Engineer: A single arginine on a helix is the only positively charged residue at this site on citrate lyase acyl carrier protein from Sporomusaceae. The binder is a nanobody.

The target sequence is: MVLQTTAQAGTLESSDVMITVSPLPAGSGVEMELTSVVMKQYGEQIRSLMLEMLQEAQLTDVKLLVNDRGALECTLRARLTTALRRSCDEA

The starting nanobody is: QVQLVESGGGLVQPGRSLRLSCAASGYSGSILYMAWYRQAPGKQRELVASILENGRTLYADSVKGRFTISRDNGKNTVYLQMNSLKPEDTAVYYCNVEYPGYWGQGTQVTVSS

Computed backbone of the complex, before any changes:
Amino acid sequence: MVLQTTAQAGTLESSDVMITVSPLPAGSGVEMELTSVVMKQYGEQIRSLMLEMLQEAQLTDVKLLVNDRGALECTLRARLTTALRRSCDEA
Amino acid sequence: QVQLVESGGGLVQPGRSLRLSCAASGYSGSILYMAWYRQAPGKQRELVASILENGRTLYADSVKGRFTISRDNGKNTVYLQMNSLKPEDTAVYYCNVEYPGYWGQGTQVTVSS
Repeated sequence: MVLQTTAQAGTLESSDVMITVSPLPAGSGVEMELTSVVMKQYGEQIRSLMLEMLQEAQLTDVKLLVNDRGALECTLRARLTTALRRSCDEA
Repeated sequence: QVQLVESGGGLVQPGRSLRLSCAASGYSGSILYMAWYRQAPGKQRELVASILENGRTLYADSVKGRFTISRDNGKNTVYLQMNSLKPEDTAVYYCNVEYPGYWGQGTQVTVSS
């Protein structure tokens, strides 16, 4: 998977998540910023899921901005999948 | 403040082995992603391997089967076992975590004659 541009998926509505994916210059590593209404209780689980999905996609040198409004795991997966697809498809 | 300290580099002959270590400190919480990057002279820094807290790993194709990444979750330390070293593995090796802007000085690995 090769990211082409910054892309976004989701909303800031209750029980949703807004995810922004940006390609970074080669050698920049993985960067992630998480904001969540459930940060104390689920922050590490959300971060772990995002990082696992990036590794499964074999992505390096990427920035994620994740603004979670209480999304279920299935919603988190769906929004990241869509954001990644959009980042690959936009020219 | 987060600090990353790489160690274990050196000069070795082709076919030999080295083991790199990286200790992360100053981190308030679990480090969920740790990785090794390398930069050869005149080239861009590239991923070598990454490992998650749950043990899942990813390797660059050029090192698959020769390098093994591992971590000690209790110490926030990542290791890179490098076997069957080749001259093209010559580079400065850096460790990386999922936070922006934190890179150590790196450790030099030189594979020659």

How do the two meet?

Analyst: Every structure and outcome here is computed, and none is measured. Numbering runs sequentially along each chain and follows no antibody scheme. The nanobody's CDR loops lie against the target helix running from Glu44 to Glu56, which carries that arginine, Arg47. CDR3 also pairs with a target strand at Met32, while framework residues cover the target loops around Gly27 and Thr60.

Engineer: Each step edits the best design so far. What does Ile51Phe do in the nanobody's CDR2?

Analyst: The predicted effect is negative. The binder's Ile51 only grazes target Gln55, and with phenylalanine the complex has no reliable predicted arrangement. So slight a contact doesn't explain the loss, though a ring may fit poorly within the nanobody itself.

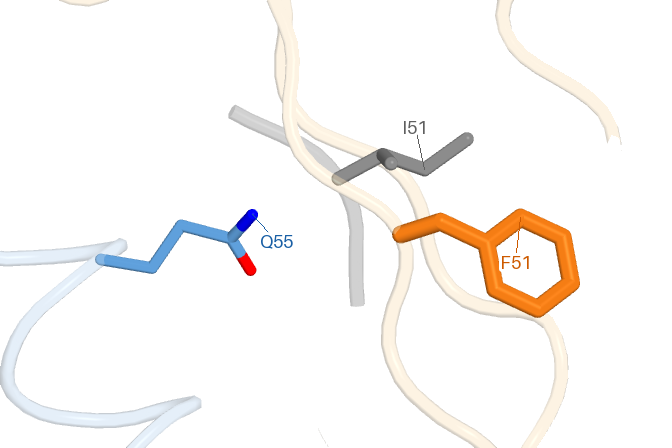
Ile51Phe near target Gln55, with the old side chain in gray, the new one in orange and the target residue in blue. The close-ups each come from a single predicted structure, whose polar contacts are dashed; the text goes by what most predictions agree on, which may be fewer bonds.

Engineer: And Pro100Thr, in CDR3?

Analyst: It comes out far behind in the prediction. The proline rests against target Glu31, and the threonine variant can't be placed with confidence. Proline restricts the backbone, so it may also hold CDR3 in shape beside the target strand.

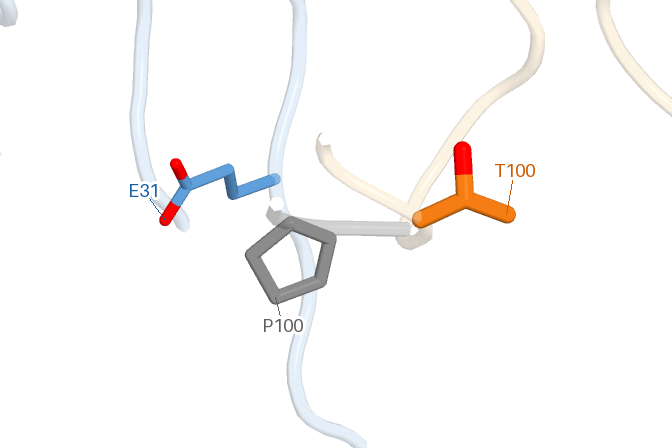
Pro100Thr beside target Glu31.

Engineer: What about Ser30Ile, in CDR1?

Analyst: Predicted binding is reduced. The serine hydrogen-bonds to target Glu44, whereas the variant's docking is uncertain. Isoleucine has no hydroxyl to offer, and a hydrocarbon is probably a poor neighbor for that carboxylate.

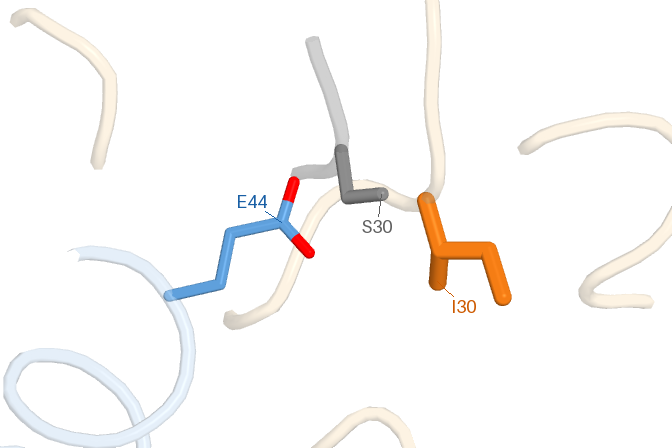
Ser30Ile beside target Glu44.

Engineer: The next step combines Tyr33Gly in CDR1 with Tyr99Trp in CDR3.

Analyst: That pair is computed to be strongly unfavorable. The binder's Tyr33 lies against target Val30 and Leu51, while its Tyr99 has no consistent partner. No dependable complex emerges for the variant. Removing a ring from a hydrophobic patch is a plausible cost, but the two edits can't be judged separately.

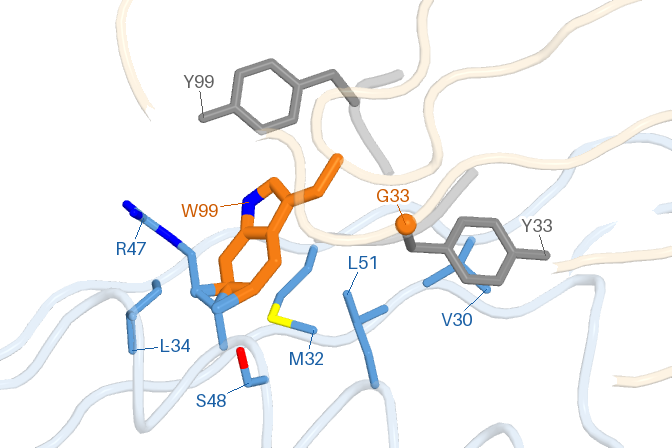
Tyr33Gly and Tyr99Trp, with target residues including Val30, Met32, Arg47 and Leu51.

Engineer: How does Ser50Thr fare in CDR2?

Analyst: It is much less likely to bind, by the model. The serine forms a hydrogen bond with target Gln55, and the threonine variant has no clear placement. Since threonine keeps the hydroxyl, I infer that its extra methyl crowds the spot or turns the hydroxyl away.

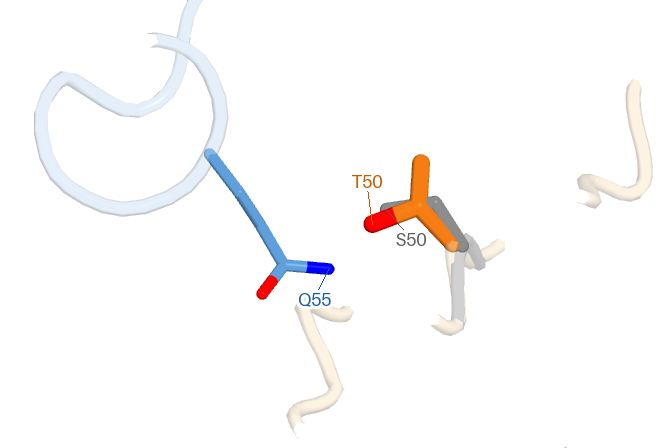
Ser50Thr near target Gln55, with the variant laid onto the earlier design's pose.

Engineer: What happens with Ile51Tyr and Tyr99Phe together?

Analyst: Predicted binding is sharply reduced. The binder's Ile51 just brushes target Gln55, its Tyr99 makes no lasting contact, and the variant's position is unresolved. The contacts don't account for this result.

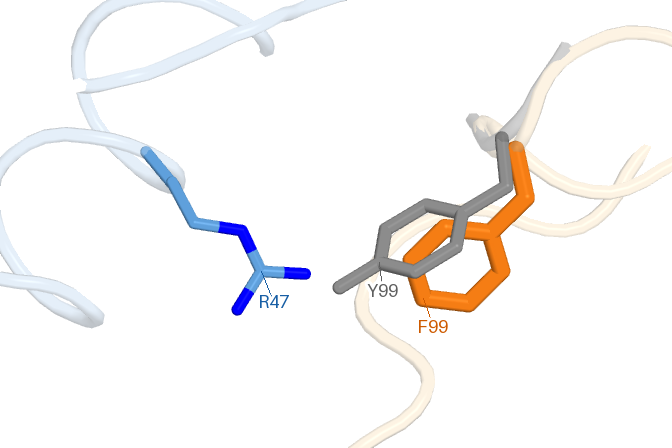
Tyr99Phe, one edit of the pair, with target Arg47.

Engineer: And Ile51His with Tyr99Glu?

Analyst: This pair comes out behind in the prediction. Again there is little direct contact to lose and no trustworthy new interface to inspect. Phenylalanine, tyrosine and histidine at binder position 51 all fit the idea that rings are unwelcome there, although only phenylalanine appears alone.

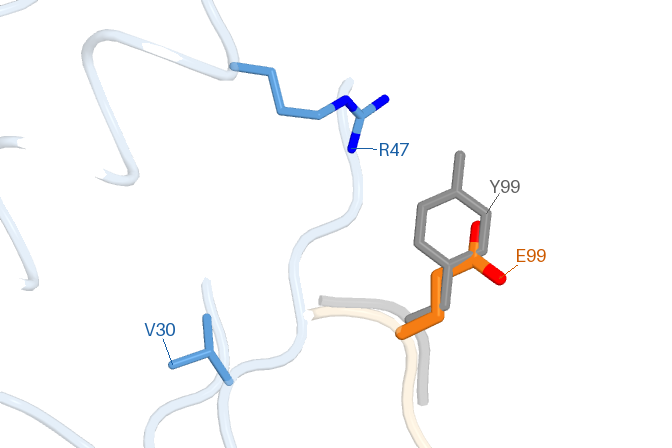
Tyr99Glu, one edit of the pair, with target Val30 and Arg47.

Engineer: What does Leu58Glu do in CDR2?

Analyst: The predicted effect is strongly negative. The leucine sits against target Gln55 and Gln58, and the glutamate variant yields no convincing complex. It may lose that nonpolar contact while bringing negative charge toward an already acidic surface.

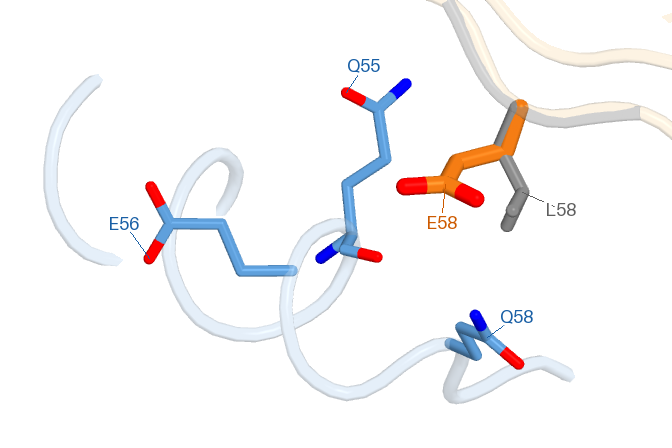
Leu58Glu laid onto the earlier design's pose, with target Gln55, Glu56 and Gln58.

Engineer: In the same loop, what about Arg56Tyr?

Analyst: It is computed to be unfavorable, so the starting nanobody remains the best design so far. The arginine lies along target Gln55 and Glu56, with a backbone hydrogen bond to the first and a salt bridge to the second. Tyrosine's contacts can't be read reliably, but its broad, rigid ring may fit poorly against the helix.

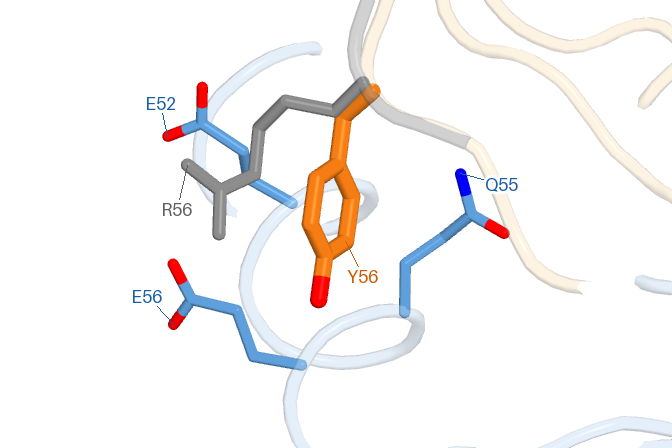
Arg56Tyr with target Glu52, Gln55 and Glu56.

Engineer: And Arg56Leu?

Analyst: Predicted binding is improved, and this edit is carried forward. Leucine gives up the salt bridge, keeps the backbone hydrogen bond to target Gln55, and settles against target Glu52 and Gln55. Elsewhere, binder Tyr37 gains a hydrogen bond to target Thr60, and binder Ser50 gains a backbone one to target Gln55. The charge is apparently dispensable, and a compact aliphatic side chain may suit the carbon stems of these polar residues better than arginine or tyrosine does.

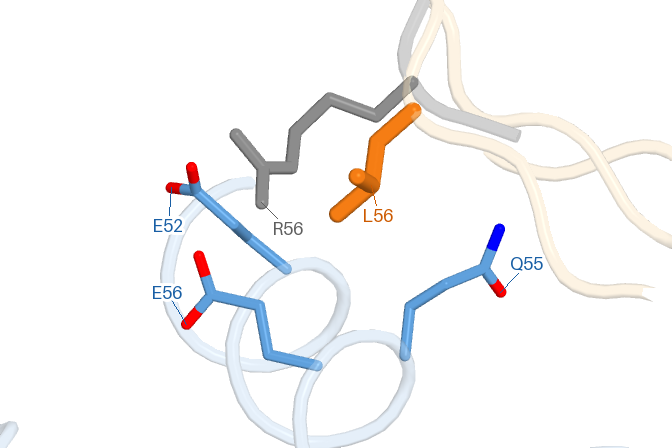
Arg56Leu with target Glu52, Gln55 and Glu56.

Engineer: On that design, what does Asn54Gly do in CDR2?

Analyst: It falls far behind in the prediction. The asparagine has only a glancing contact with target Glu52, too little to explain why the variant finds no well-defined position. Glycine might make the loop too flexible.

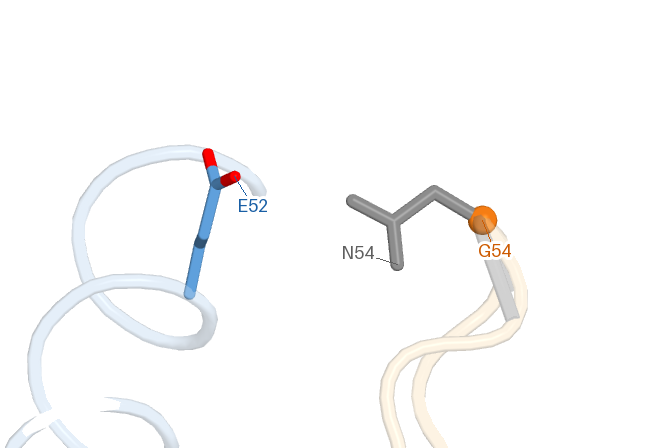
Asn54Gly near target Glu52, with the variant laid onto the earlier design's pose.

Engineer: How about Leu32Ile, in CDR1?

Analyst: The predicted effect is positive, and the edit joins Arg56Leu in the best design so far. Leucine touches target Glu44, Arg47 and Leu51, while isoleucine keeps only Arg47 and Leu51. Binder Ser30 gains a backbone hydrogen bond to target Arg47, and binder Glu98 recovers the backbone pairing with target Met32 seen at the start. Moving the side chain's branch closer to the backbone may help the surrounding loops seat themselves.

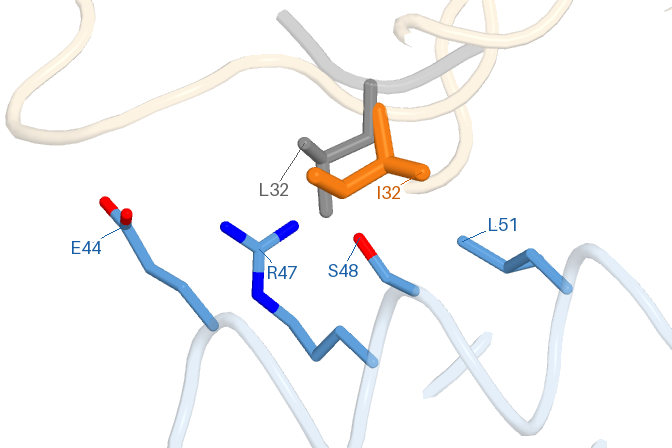
Leu32Ile with target Glu44, Arg47, Ser48 and Leu51.

Engineer: The next step pairs Ser30Thr with Leu58Ser.

Analyst: That variant is far less likely to bind, by the model. Binder Ser30 hydrogen-bonds to target Glu44 and, through its backbone, to Arg47, but threonine merely skims Glu44. At binder position 58, serine keeps contact with target Gln55 and loses Gln58. The bonds that binder Tyr37 and Ser50 gained earlier disappear, as does the packing of binder Leu56 against target Gln55. The interface seems to loosen broadly, and either edit could be responsible.

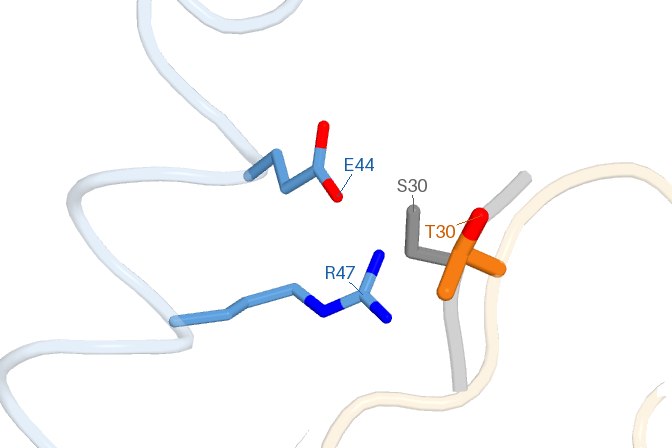
Ser30Thr, one edit of the pair, with target Glu44 and Arg47.

Engineer: What about Leu52Ser in CDR2 with Tyr99Met in CDR3?

Analyst: The pair comes out ahead in the prediction, and both edits are kept. Binder Leu52 leans on target Leu51, Glu52 and Gln55. Serine lets go of Leu51, stays against Gln55 and hydrogen-bonds to Glu52. Binder position 99 remains marginal, with tyrosine grazing target Met32 and methionine grazing Val30.

Elsewhere, binder Tyr27 gains a hydrogen bond to target Arg47, and binder Ile32 now reaches target Ser48 and Glu52. In exchange, binder Ser30 loses its bond to target Glu44, and binder Leu58 leaves target Gln55. A small hydroxyl side chain plausibly suits the target's glutamate, but neither edit can take the credit alone.

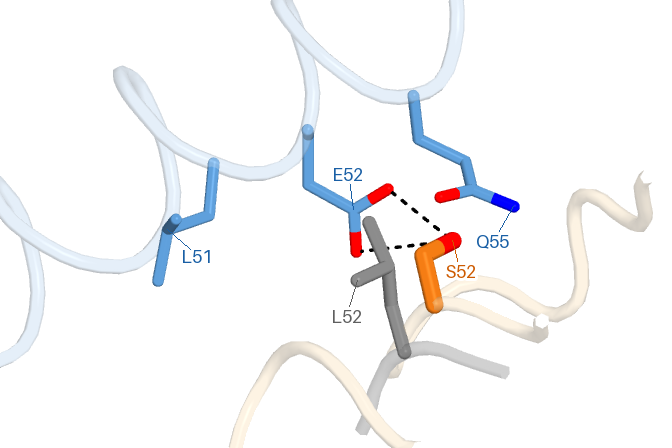
Leu52Ser, one edit of the pair, with target Leu51, Glu52 and Gln55.

Engineer: What does Glu53Ser do in CDR2?

Analyst: Predicted binding is essentially unchanged, so the glutamate stays. Binder Glu53 makes a backbone hydrogen bond to target Glu52 while holding a like charge close to it. Serine removes that charge but hardly reaches the residue. Target Glu52 also loses its hydrogen bonds from binder Ser52 and the Asn54 backbone, along with its contact with binder Ile32. Meanwhile, binder Ser30 gains a backbone bond to target Glu44. The gains and losses may simply cancel.

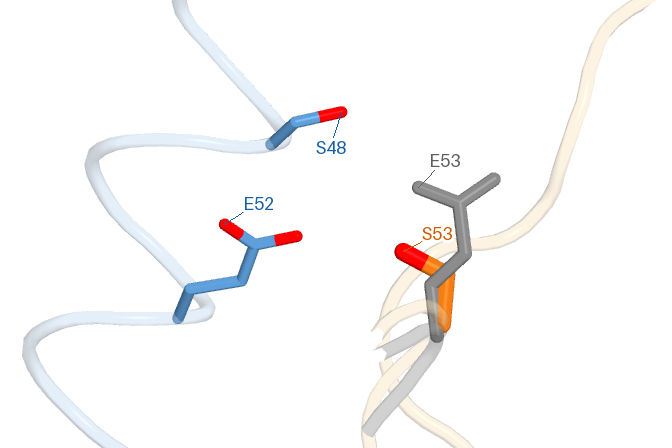
Glu53Ser with target Ser48 and Glu52.

Engineer: And Glu98Gln, in CDR3?

Analyst: It is computed to be highly unfavorable. Binder Glu98 pairs backbone to backbone with target Met32, forms a salt bridge with target Arg47 and rests on target Leu51. With glutamine, the prediction settles on no credible arrangement. Glutamine is nearly the same size but neutral, which points to the negative charge as the important feature.

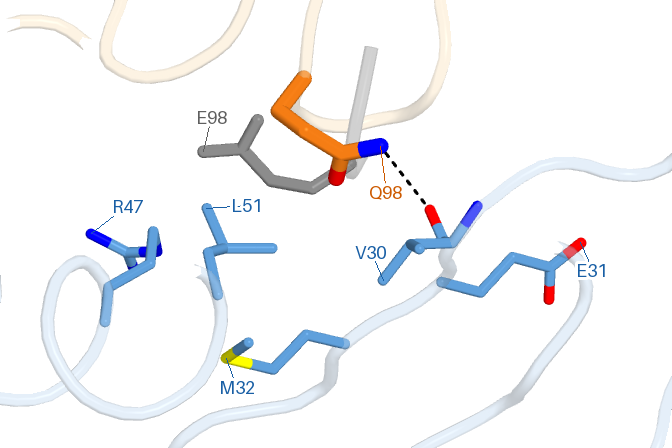
Glu98Gln with target Val30, Glu31, Met32, Arg47 and Leu51.

Engineer: Which design is best overall?

Analyst: The one carrying Leu32Ile, Leu52Ser, Arg56Leu and Tyr99Met. It comes out far ahead of the start in the prediction, and its interface is modelled with confidence.

Its sequence is: QVQLVESGGGLVQPGRSLRLSCAASGYSGSIIYMAWYRQAPGKQRELVASISENGLTLYADSVKGRFTISRDNGKNTVYLQMNSLKPEDTAVYYCNVEMPGYWGQGTQVTVSS

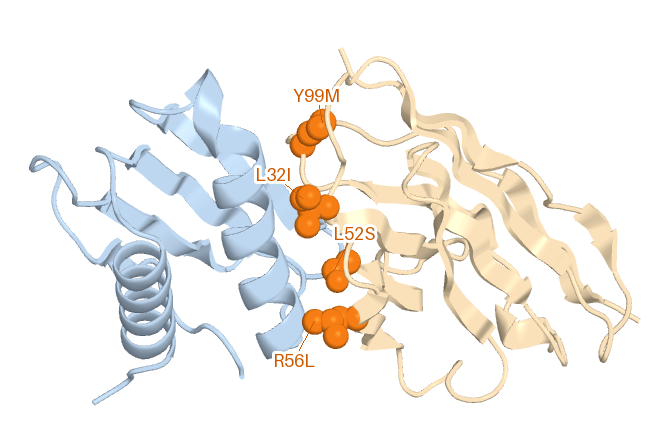
The whole final complex, with the target in pale blue, the binder in pale orange and the side chains that differ from the start as orange spheres.

Engineer: So what does this target want from a binder?

Analyst: The predictions favor a glutamate at binder position 98 facing target Arg47, with a proline at 100 against the target strand. Along the helix, they favor aliphatic binder side chains: Ile32 over target Arg47 and Leu51, Leu56 beside target Gln55 and Glu56, and Leu58 on target Gln58. Small hydroxyl side chains fit between these, with binder Ser50 bonding to target Gln55 and binder Ser52 to target Glu52, though the support for Ser52 comes only alongside Met99.

Binder Tyr33 covers target Val30, and the framework's Tyr37, Gln44, Arg45, Leu47 and Trp103 meet the target's loops, although no step tests those framework positions.

In the binder, the predictions argue against neutralizing Glu98, replacing Pro100, enlarging Ser30 or Ser50, putting rings at 51 or 56, making 58 polar, or placing glycine at 54. Overall, they favor keeping the charge pair with target Arg47 and matching the rest of the helix with compact side chains of closely fitting shape.